The target is a DUF1120 domain-containing protein from Erwiniaceae, or possibly one domain of it: MELKRMLSAITLLTGMMLSTVVPASTQATLQIRGTIQPASCDIRFDGGGILDWQQISAASLSSSKSTPLTTKNIKLNISCDTPTLFAVRARDIAQKAGEAKIDGKAAETSFSLGATEAGKNIGAYRIHTPADRSMVDGHPMQKITVSADEGKSWAEAKGSVLWKYQGEELVSFTSDMLRVPIPAKNVVFDMNVTPWIVALDALGTSDEVTIAGSATFDIVYL

The starting binder is a nanobody, numbered sequentially along its chain: QVQLQESGGGLVQAGGSLRLSCAASGYPFSLLDMGWYRQAPGKEREFVAAINTVGATAYADSVKGRFTISRDNAKNTVYLQMNSLKPEDTAVYYCAASRGEVGGEDYWGQGTQVTVSS

Computed backbone of the complex, before any changes:
Amino acid sequence: MELKRMLSAITLLTGMMLSTVVPASTQATLQIRGTIQPASCDIRFDGGGILDWQQISAASLSSSKSTPLTTKNIKLNISCDTPTLFAVRARDIAQKAGEAKIDGKAAETSFSLGATEAGKNIGAYRIHTPADRSMVDGHPMQKITVSADEGKSWAEAKGSVLWKYQGEELVSFTSDMLRVPIPAKNVVFDMNVTPWIVALDALGTSDEVTIAGSATFDIVYL
Amino acid sequence: QVQLQESGGGLVQAGGSLRLSCAASGYPFSLLDMGWYRQAPGKEREFVAAINTVGATAYADSVKGRFTISRDNAKNTVYLQMNSLKPEDTAVYYCAASRGEVGGEDYWGQGTQVTVSS
Repeated sequence: MELKRMLSAITLLTGMMLSTVVPASTQATLQIRGTIQPASCDIRFDGGGILDWQQISAASLSSSKSTPLTTKNIKLNISCDTPTLFAVRARDIAQKAGEAKIDGKAAETSFSLGATEAGKNIGAYRIHTPADRSMVDGHPMQKITVSADEGKSWAEAKGSVLWKYQGEELVSFTSDMLRVPIPAKNVVFDMNVTPWIVALDALGTSDEVTIAGSATFDIVYL
Repeated sequence: QVQLQESGGGLVQAGGSLRLSCAASGYPFSLLDMGWYRQAPGKEREFVAAINTVGATAYADSVKGRFTISRDNAKNTVYLQMNSLKPEDTAVYYCAASRGEVGGEDYWGQGTQVTVSS
């Protein structure tokens, strides 16, 4: 015990004498750190996502045909932490979603304006996005591309798209050359919204009717 | 900088199959979007198919269901499997690449001839 402690003390002193050569460490540690995280994007409409046609004069509406209202513009903004491959899908959540018609014709692009108290469809609205007024990372969007199969395959929408209400079609953007989605950090979809009120004869009432369209737009990570 | 070399072109009977290959070098292949274009005599170059870095695909309507694009990142190669070939598929087929960014450079191969006989 004592000799081991003296030899340890001499070894410590010799080690301290060798360690007085020790102004430099004989070992250095490198740590590799980081976190793998899912992509994170925020999706948001300008103006709180509200378009309001206020009071619509019955005198401005047709008795026998659908009447278009003034087109209003809104922007859908997507902002991601890093360049991200994504698409957006729209889904109609209004009353009578899937039953809206323009001049008696159904379309996958006809979002519902809701129903009267008697359950009659009030009309439809269409949402149109032109690529050349939309933005990708501060540049005009070159092409819009769409998928009907959850992002497996893509087809070019020529310069613009009419959004579909069922939530089955994915909408993304692409370059001039290839028709597949490209990654982006900041995207703006320009949206022109045009309501169409059914013929007054089809409404079945002269009472005040409230337009109450509603849709969700969801990010789909690719 | 990116260099593309096509292979696998040739003469084939209508209804036959052919597989084109394109080897890429000079840039990390896993970061390239890849595609195929074709040009028939007297016509403009037209889009055929593309595949991005995560395997999403796009096809021209004229080839959908008959052609399949795929990629092998381990071999830095993109493929075009062409089935049920028709005389109107006769063209020079060009491999194309892009860095998958807005305003990014486009790269082209020299082309490979595909001839479909009646």

Nothing here is measured: every structure and every effect on binding is a computed prediction.

Could S98E, in CDR3, give the binder a tighter hold on the target?

Result: Yes, the predicted hold is tighter, and this candidate becomes the incumbent, the best design so far. The binder's Ser98 only grazes the target's Met177 and Leu178, whereas Glu98 packs against Leu178 and hydrogen bonds to Ser175. Its longer reach probably explains the gain. Elsewhere, the binder's Asp33, Ala58 and Ala96 lose some packing, while Asp61 forms a backbone hydrogen bond with the target's Glu156 despite their like charges.

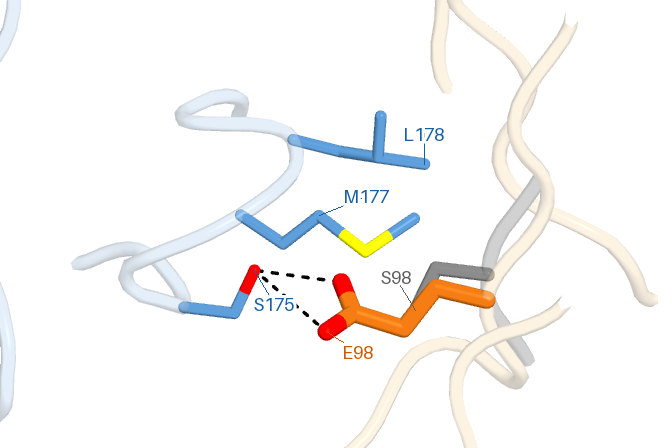
S98E beside the target's Ser175, Met177 and Leu178, with the old side chain gray, the new one orange and target residues blue. In every panel, a dashed line is a polar contact in that particular model; some don't hold up in repeat predictions, and the text doesn't count them.

Would a candidate with T53I, in CDR2, bind less well than the incumbent?

Result: Yes, it is predicted to bind less well. Thr53 has no steady partner, while the more hydrophobic Ile53 packs against the target's Leu85. The binder's Ala58 also regains its packing on Arg179, but Asp61 loses its hydrogen bond to the target's Glu156. That loss may matter, though the contacts do not clearly explain the decline.

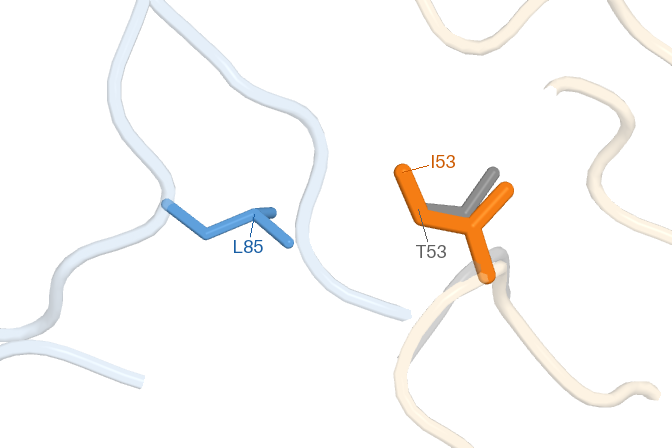
T53I beside the target's Leu85.

Suppose N52Y and T53H are swapped into CDR2. Would that be an upgrade for binding?

Result: No, it is a large predicted downgrade, and the model cannot place the binder with confidence. The incumbent's Asn52 packs on the target's Val180 and hydrogen bonds to the backbone of Pro181, while Thr53 has no regular contact. A bulky tyrosine may be unable to reproduce that fit, but the histidine could also be responsible.

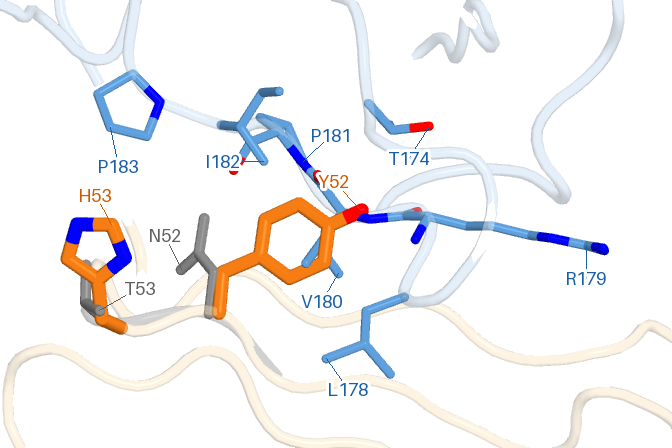
N52Y and T53H laid onto the earlier design's pose, near the target's Leu178 to Pro183.

Would D33W in CDR1, together with A96D in CDR3, disrupt binding?

Result: Yes, the predicted disruption is severe, leaving no reliable pose. Asp33 lightly touches the target's Leu178, Val180 and Ile182, and Ala96 lies at the edge of Met177 and Leu178. Tryptophan might crowd this hydrophobic stretch, and aspartate might bury a charge against it. The two effects cannot be separated.

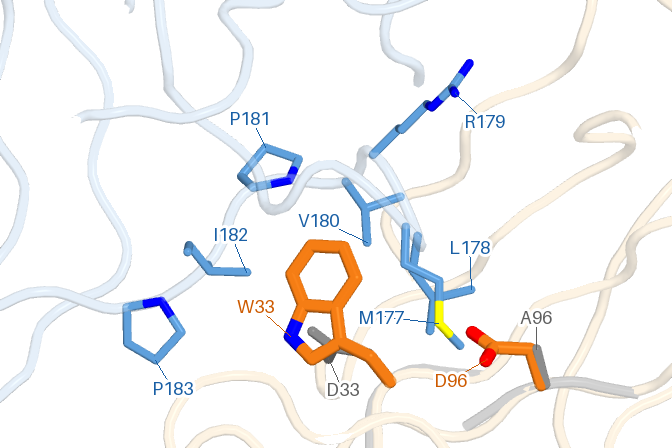
D33W and A96D laid onto the earlier design's pose, along the target's Met177 to Pro183.

Claim: a candidate with G35S, I51P, A58S and G100Y binds about as well as the incumbent. True or false?

Result: False; it is predicted to bind far worse, with its position uncertain. In CDR2, Ala58 packs on the target's Trp154 and Ile51 skims Val180. Gly35 in CDR1 just reaches the target's Leu178, and Gly100 in CDR3 brushes Ile182 and Pro183. Proline could distort the backbone, or tyrosine could need too much room, but no single replacement can be blamed.

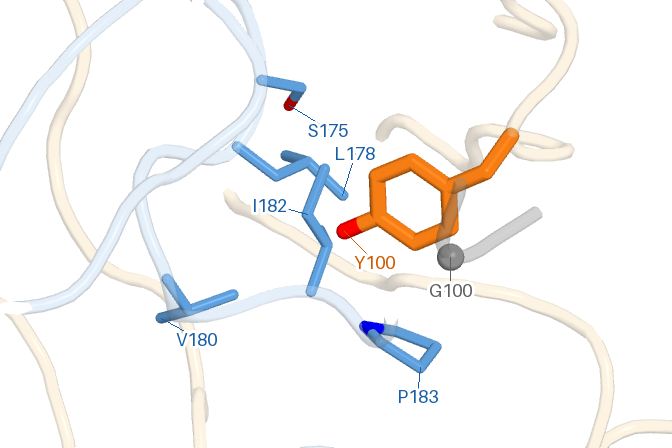
G100Y laid onto the earlier design's pose, near the target's Val180, Ile182 and Pro183.

Is a candidate with M34T, A50Y, Y59R and A96Y worse at binding than the incumbent?

Result: Yes, much worse in the prediction, which settles on no dependable arrangement. Ala50 in CDR2 packs on the target's Leu178 and Val180, and Ala96 lies near Met177 and Leu178, so tyrosines may overfill these spaces. Met34 in CDR1 has only a faint contact with Leu178, as does Tyr59 in CDR2 with Trp154 and Glu156. Their replacements could contribute too.

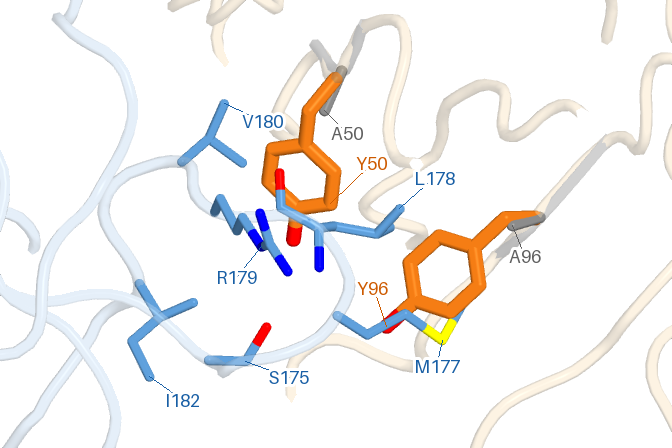
A50Y and A96Y laid onto the earlier design's pose, near the target's Met177, Leu178 and Val180.

Could A97F, in CDR3, tighten the binder's hold?

Result: No, the modelled hold is far looser, and no convincing pose emerges. Ala97 makes only glancing contact with the target's Met177 and Leu178. Phenylalanine would seem to suit those neighbours chemically, so the likelier problem is its size, which may crowd the interface or reshape CDR3.

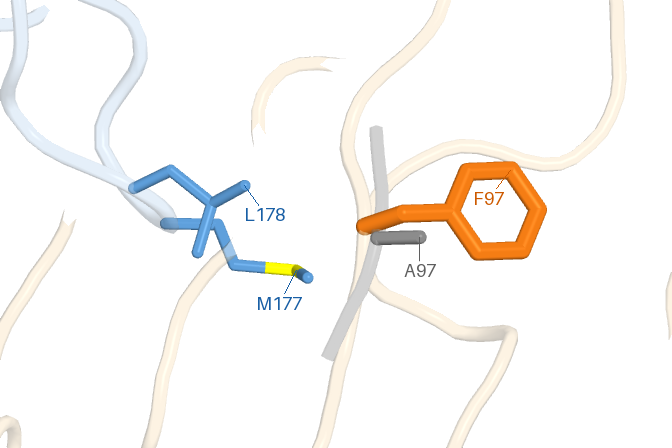
A97F laid onto the earlier design's pose, beside the target's Met177 and Leu178.

Would a candidate with D106I, in CDR3, bind less well than the incumbent?

Result: Yes, weaker binding is predicted. Asp106 packs on the target's Met177, and Ile106 keeps that contact while adding Leu178. The contacts alone do not explain the decline, although a branched side chain may restrict the shape of the binder's loop.

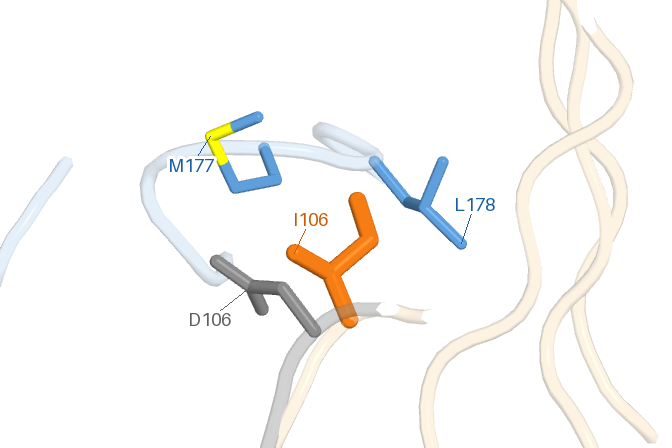
D106I beside the target's Met177 and Leu178.

Suppose G35A, I51F, A58D and E101V are introduced together. Would binding be upgraded?

Result: No, the prediction is a steep downgrade with no trustworthy placement. Gly35, Ile51 and CDR3's Glu101 only graze the target, at Leu178, Val180 and Ile182 respectively, while Ala58 packs on Trp154. Aspartate could be unwelcome near the target's acidic Glu156, or phenylalanine could disturb the binder's own packing. Neither is tested alone.

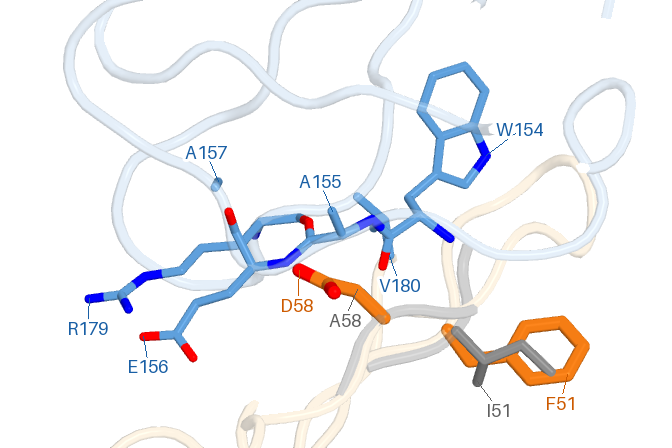
A58D and I51F laid onto the earlier design's pose, near the target's Trp154, Glu156, Arg179 and Val180.

Would A56G and A58S in CDR2, with E101G and G103N in CDR3, disrupt binding?

Result: No, they enhance predicted binding, and all four pass into the new incumbent. Ser58 trades alanine's packing on the target's Trp154 for a hydrogen bond to the backbone of Arg179. Asn103 packs against and hydrogen bonds to the target's His139, where glycine had no steady contact. Positions 56 and 101 remain peripheral, near the target's Lys152 and Ile182 respectively. The new polar contacts plausibly help, though the credit belongs to the set. A58S also appeared in a much poorer candidate, showing how little a group's outcome says about each member.

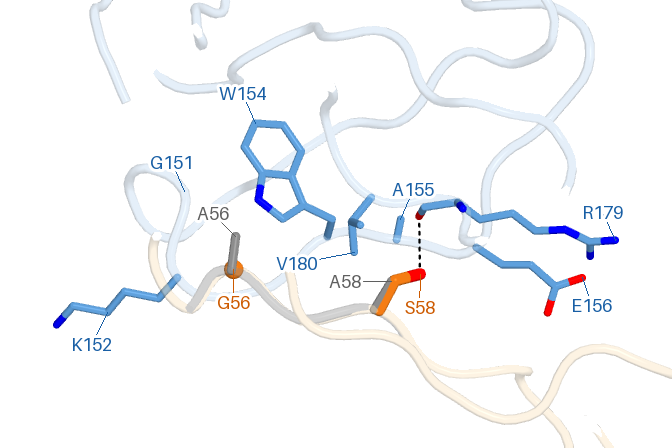
A58S and A56G near the target's Gly151, Lys152, Trp154, Arg179 and Val180.

Claim: a candidate with T57I in CDR2 and D106G in CDR3 binds about as well as the incumbent. True or false?

Result: False; it is predicted to bind better and becomes the incumbent. Ile57 keeps threonine's backbone-to-backbone hydrogen bonds with the target's Lys152 and Trp154. Gly106 gives up most of aspartate's contact with Met177. Elsewhere, the binder's Ser58 gains a hydrogen bond to the backbone of Trp154, Asp61 no longer sits close to the like-charged Glu156, and Val102 loses its packing on Val136. The gain may come from the binder settling differently.

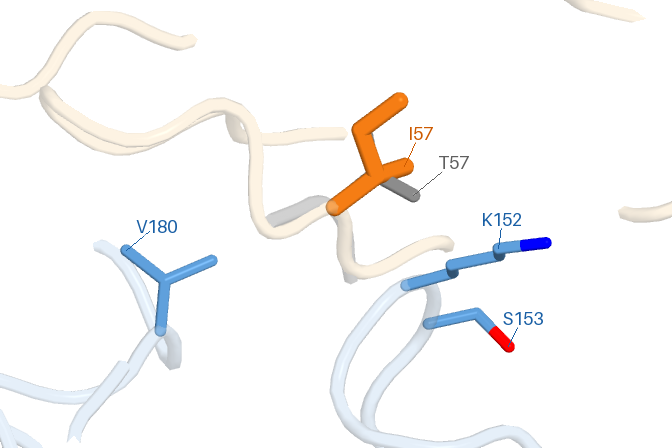
T57I beside the target's Lys152, Ser153 and Val180.

Is a candidate with the reversal I57T worse at binding than the incumbent?

Result: No, the two are about equivalent in the prediction, and Ile57 stays. Both residues pair through their backbone with the target's Lys152 and Trp154, and threonine's extra hydrogen bond to the Lys152 backbone brings no evident benefit. This points to D106G as the source of the preceding gain. Since isoleucine at 106 fared worse than aspartate, that position may favor flexibility or minimal bulk over packing.

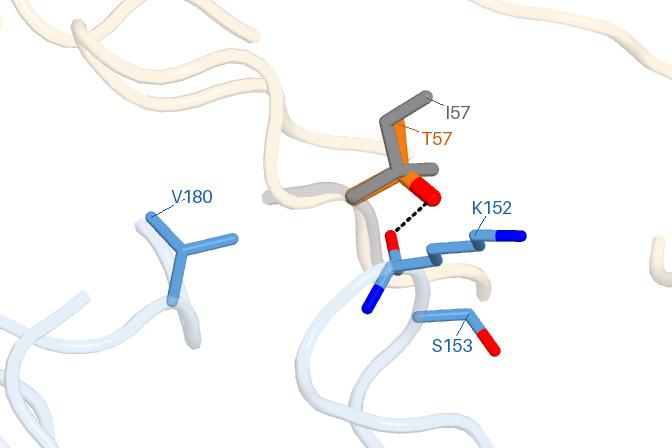
I57T beside the target's Lys152, Ser153 and Val180.

Could V54E and S58G in CDR2, with G100Y and Y107R in CDR3, give a tighter hold?

Result: No, the predicted hold is much looser, and the pose is unresolved. V54E puts a charge where valine packs on the target's Leu85 and Leu222, and S58G removes the hydroxyl that bonds to the backbone of Trp154 and Arg179. Gly100 and Tyr107 only brush the target's Pro183 and Met177, respectively. Several causes are possible, including the added bulk at 100.

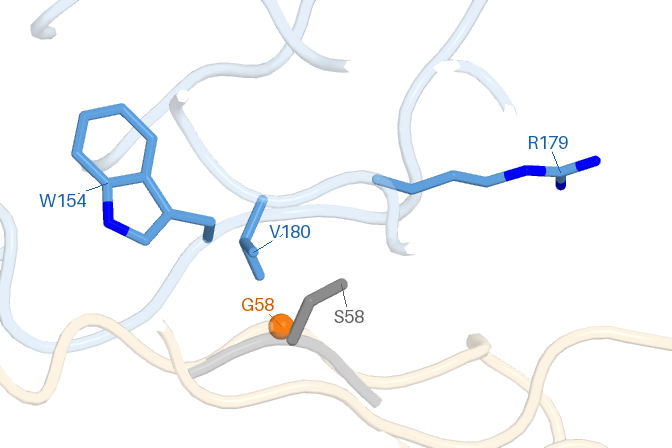
S58G beside the target's Trp154, Arg179 and Val180.

Would a candidate with S58G alone bind less well than the incumbent?

Result: Yes, it is expected to bind less well. Serine's hydrogen bonds disappear, and Gly58 merely skims the target's Trp154 and Val180. The binder's Asp61 packs on and hydrogen bonds to the target's Glu156, but this also brings like charges together. The serine hydroxyl appears useful, although its loss alone does not account for the preceding candidate's larger drop.

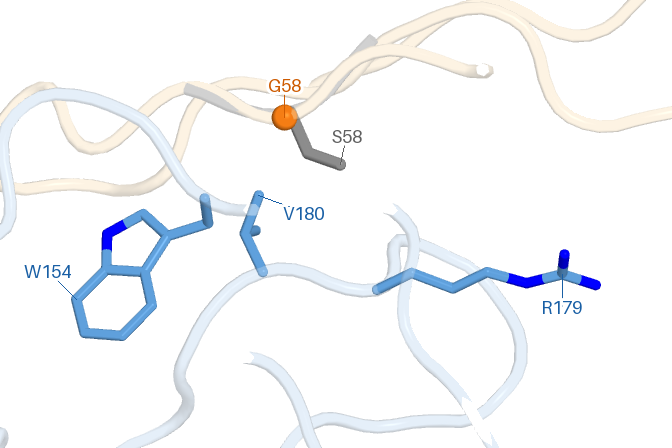
S58G on its own, with the target's Trp154, Arg179 and Val180.

Suppose S58Q is swapped in instead. Would that be an upgrade?

Result: No, it is a predicted downgrade. Gln58 packs on the target's Trp154, Ala155, Glu156 and Arg179, and hydrogen bonds to the backbone of Ala155, Ala157 and Arg179. However, serine's bond to Trp154 is gone, and the binder's Asp61 again approaches the target's Glu156. Serine's short reach seems to fit this site better than glutamine's wider spread of contacts.

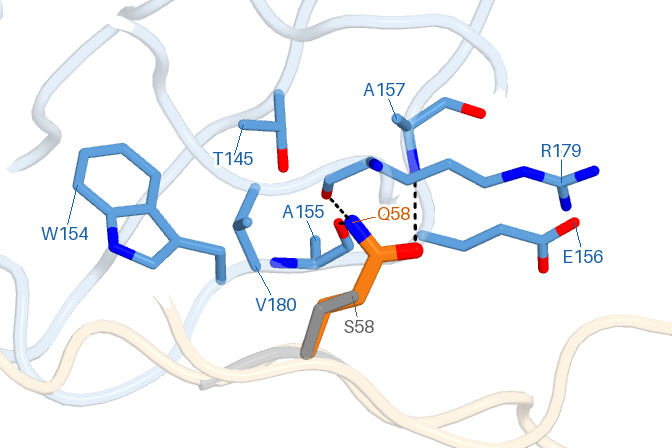
S58Q near the target's Trp154 to Ala157 and Arg179.

Would D33R, A50G, E98D and G100K together disrupt binding?

Result: Yes, predicted binding suffers. The shorter Asp98 still packs on the target's Met177 and Leu178 but loses the hydrogen bond to Ser175, and Gly50 gives up alanine's packing on Leu178 and Val180. Arg33 packs on Ile182, which aspartate only grazed, while Lys100 finds no steady partner. Elsewhere, the binder's Tyr37 bonds to the backbone of Asp176, Ile57 packs on Ser153, and Asp61 nears the like-charged Glu156. The losses at 98 and 50 are plausible causes, but neither is isolated.

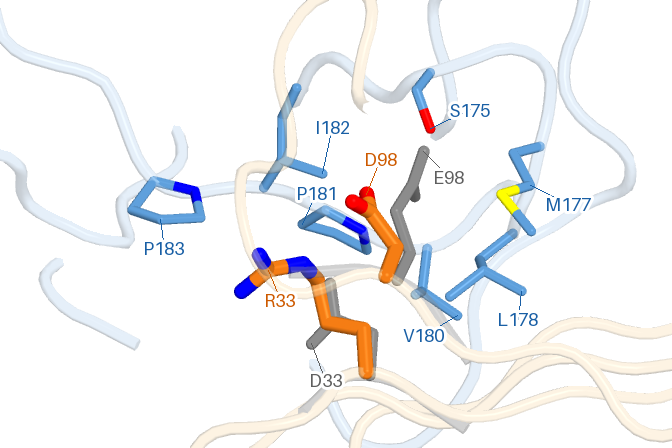
E98D and D33R near the target's Ser175, Met177, Leu178 and Ile182.

The best design overall carries A56G, T57I, A58S, S98E, E101G, G103N and D106G. It is predicted to bind far better than the starting nanobody, with a confidently modelled interface: QVQLQESGGGLVQAGGSLRLSCAASGYPFSLLDMGWYRQAPGKEREFVAAINTVGGISYADSVKGRFTISRDNAKNTVYLQMNSLKPEDTAVYYCAAERGGVNGEGYWGQGTQVTVSS

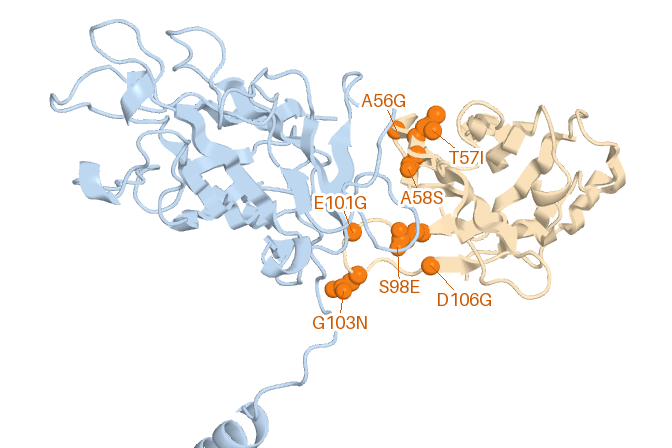
The final complex, with the target pale blue, the binder pale orange and side chains that differ from the start as orange spheres.

The predictions favor a binder that fits closely around the target's loop from Ser175 to Pro181. The framework aromatics Tyr37, Phe47 and Trp108 cover the target's Met177 to Arg179, with Tyr37 bonding to the Met177 backbone. In CDR2, a small Ala50 packs on Leu178 and Val180, Asn52 bonds to the Pro181 backbone, and hydrophobic Val54 meets Leu85 and Leu222. Position 57 works through its backbone and accepts isoleucine or threonine, while position 58 favors a short hydroxyl side chain bridging the target's Trp154 and Arg179. In CDR3, the favored residues are a glutamate at 98 that reaches the target's Ser175, Val102 and a polar Asn103 against His139, and probably glycine at 106.

The predictions disfavor phenylalanine at binder position 97, isoleucine at 53 or 106, and glycine or glutamine at 58. Large aromatics at 33, 50, 51, 52, 96 and 100 also look risky, though they appear only alongside other replacements. On this target, added contacts alone are a poor guide to better predicted binding.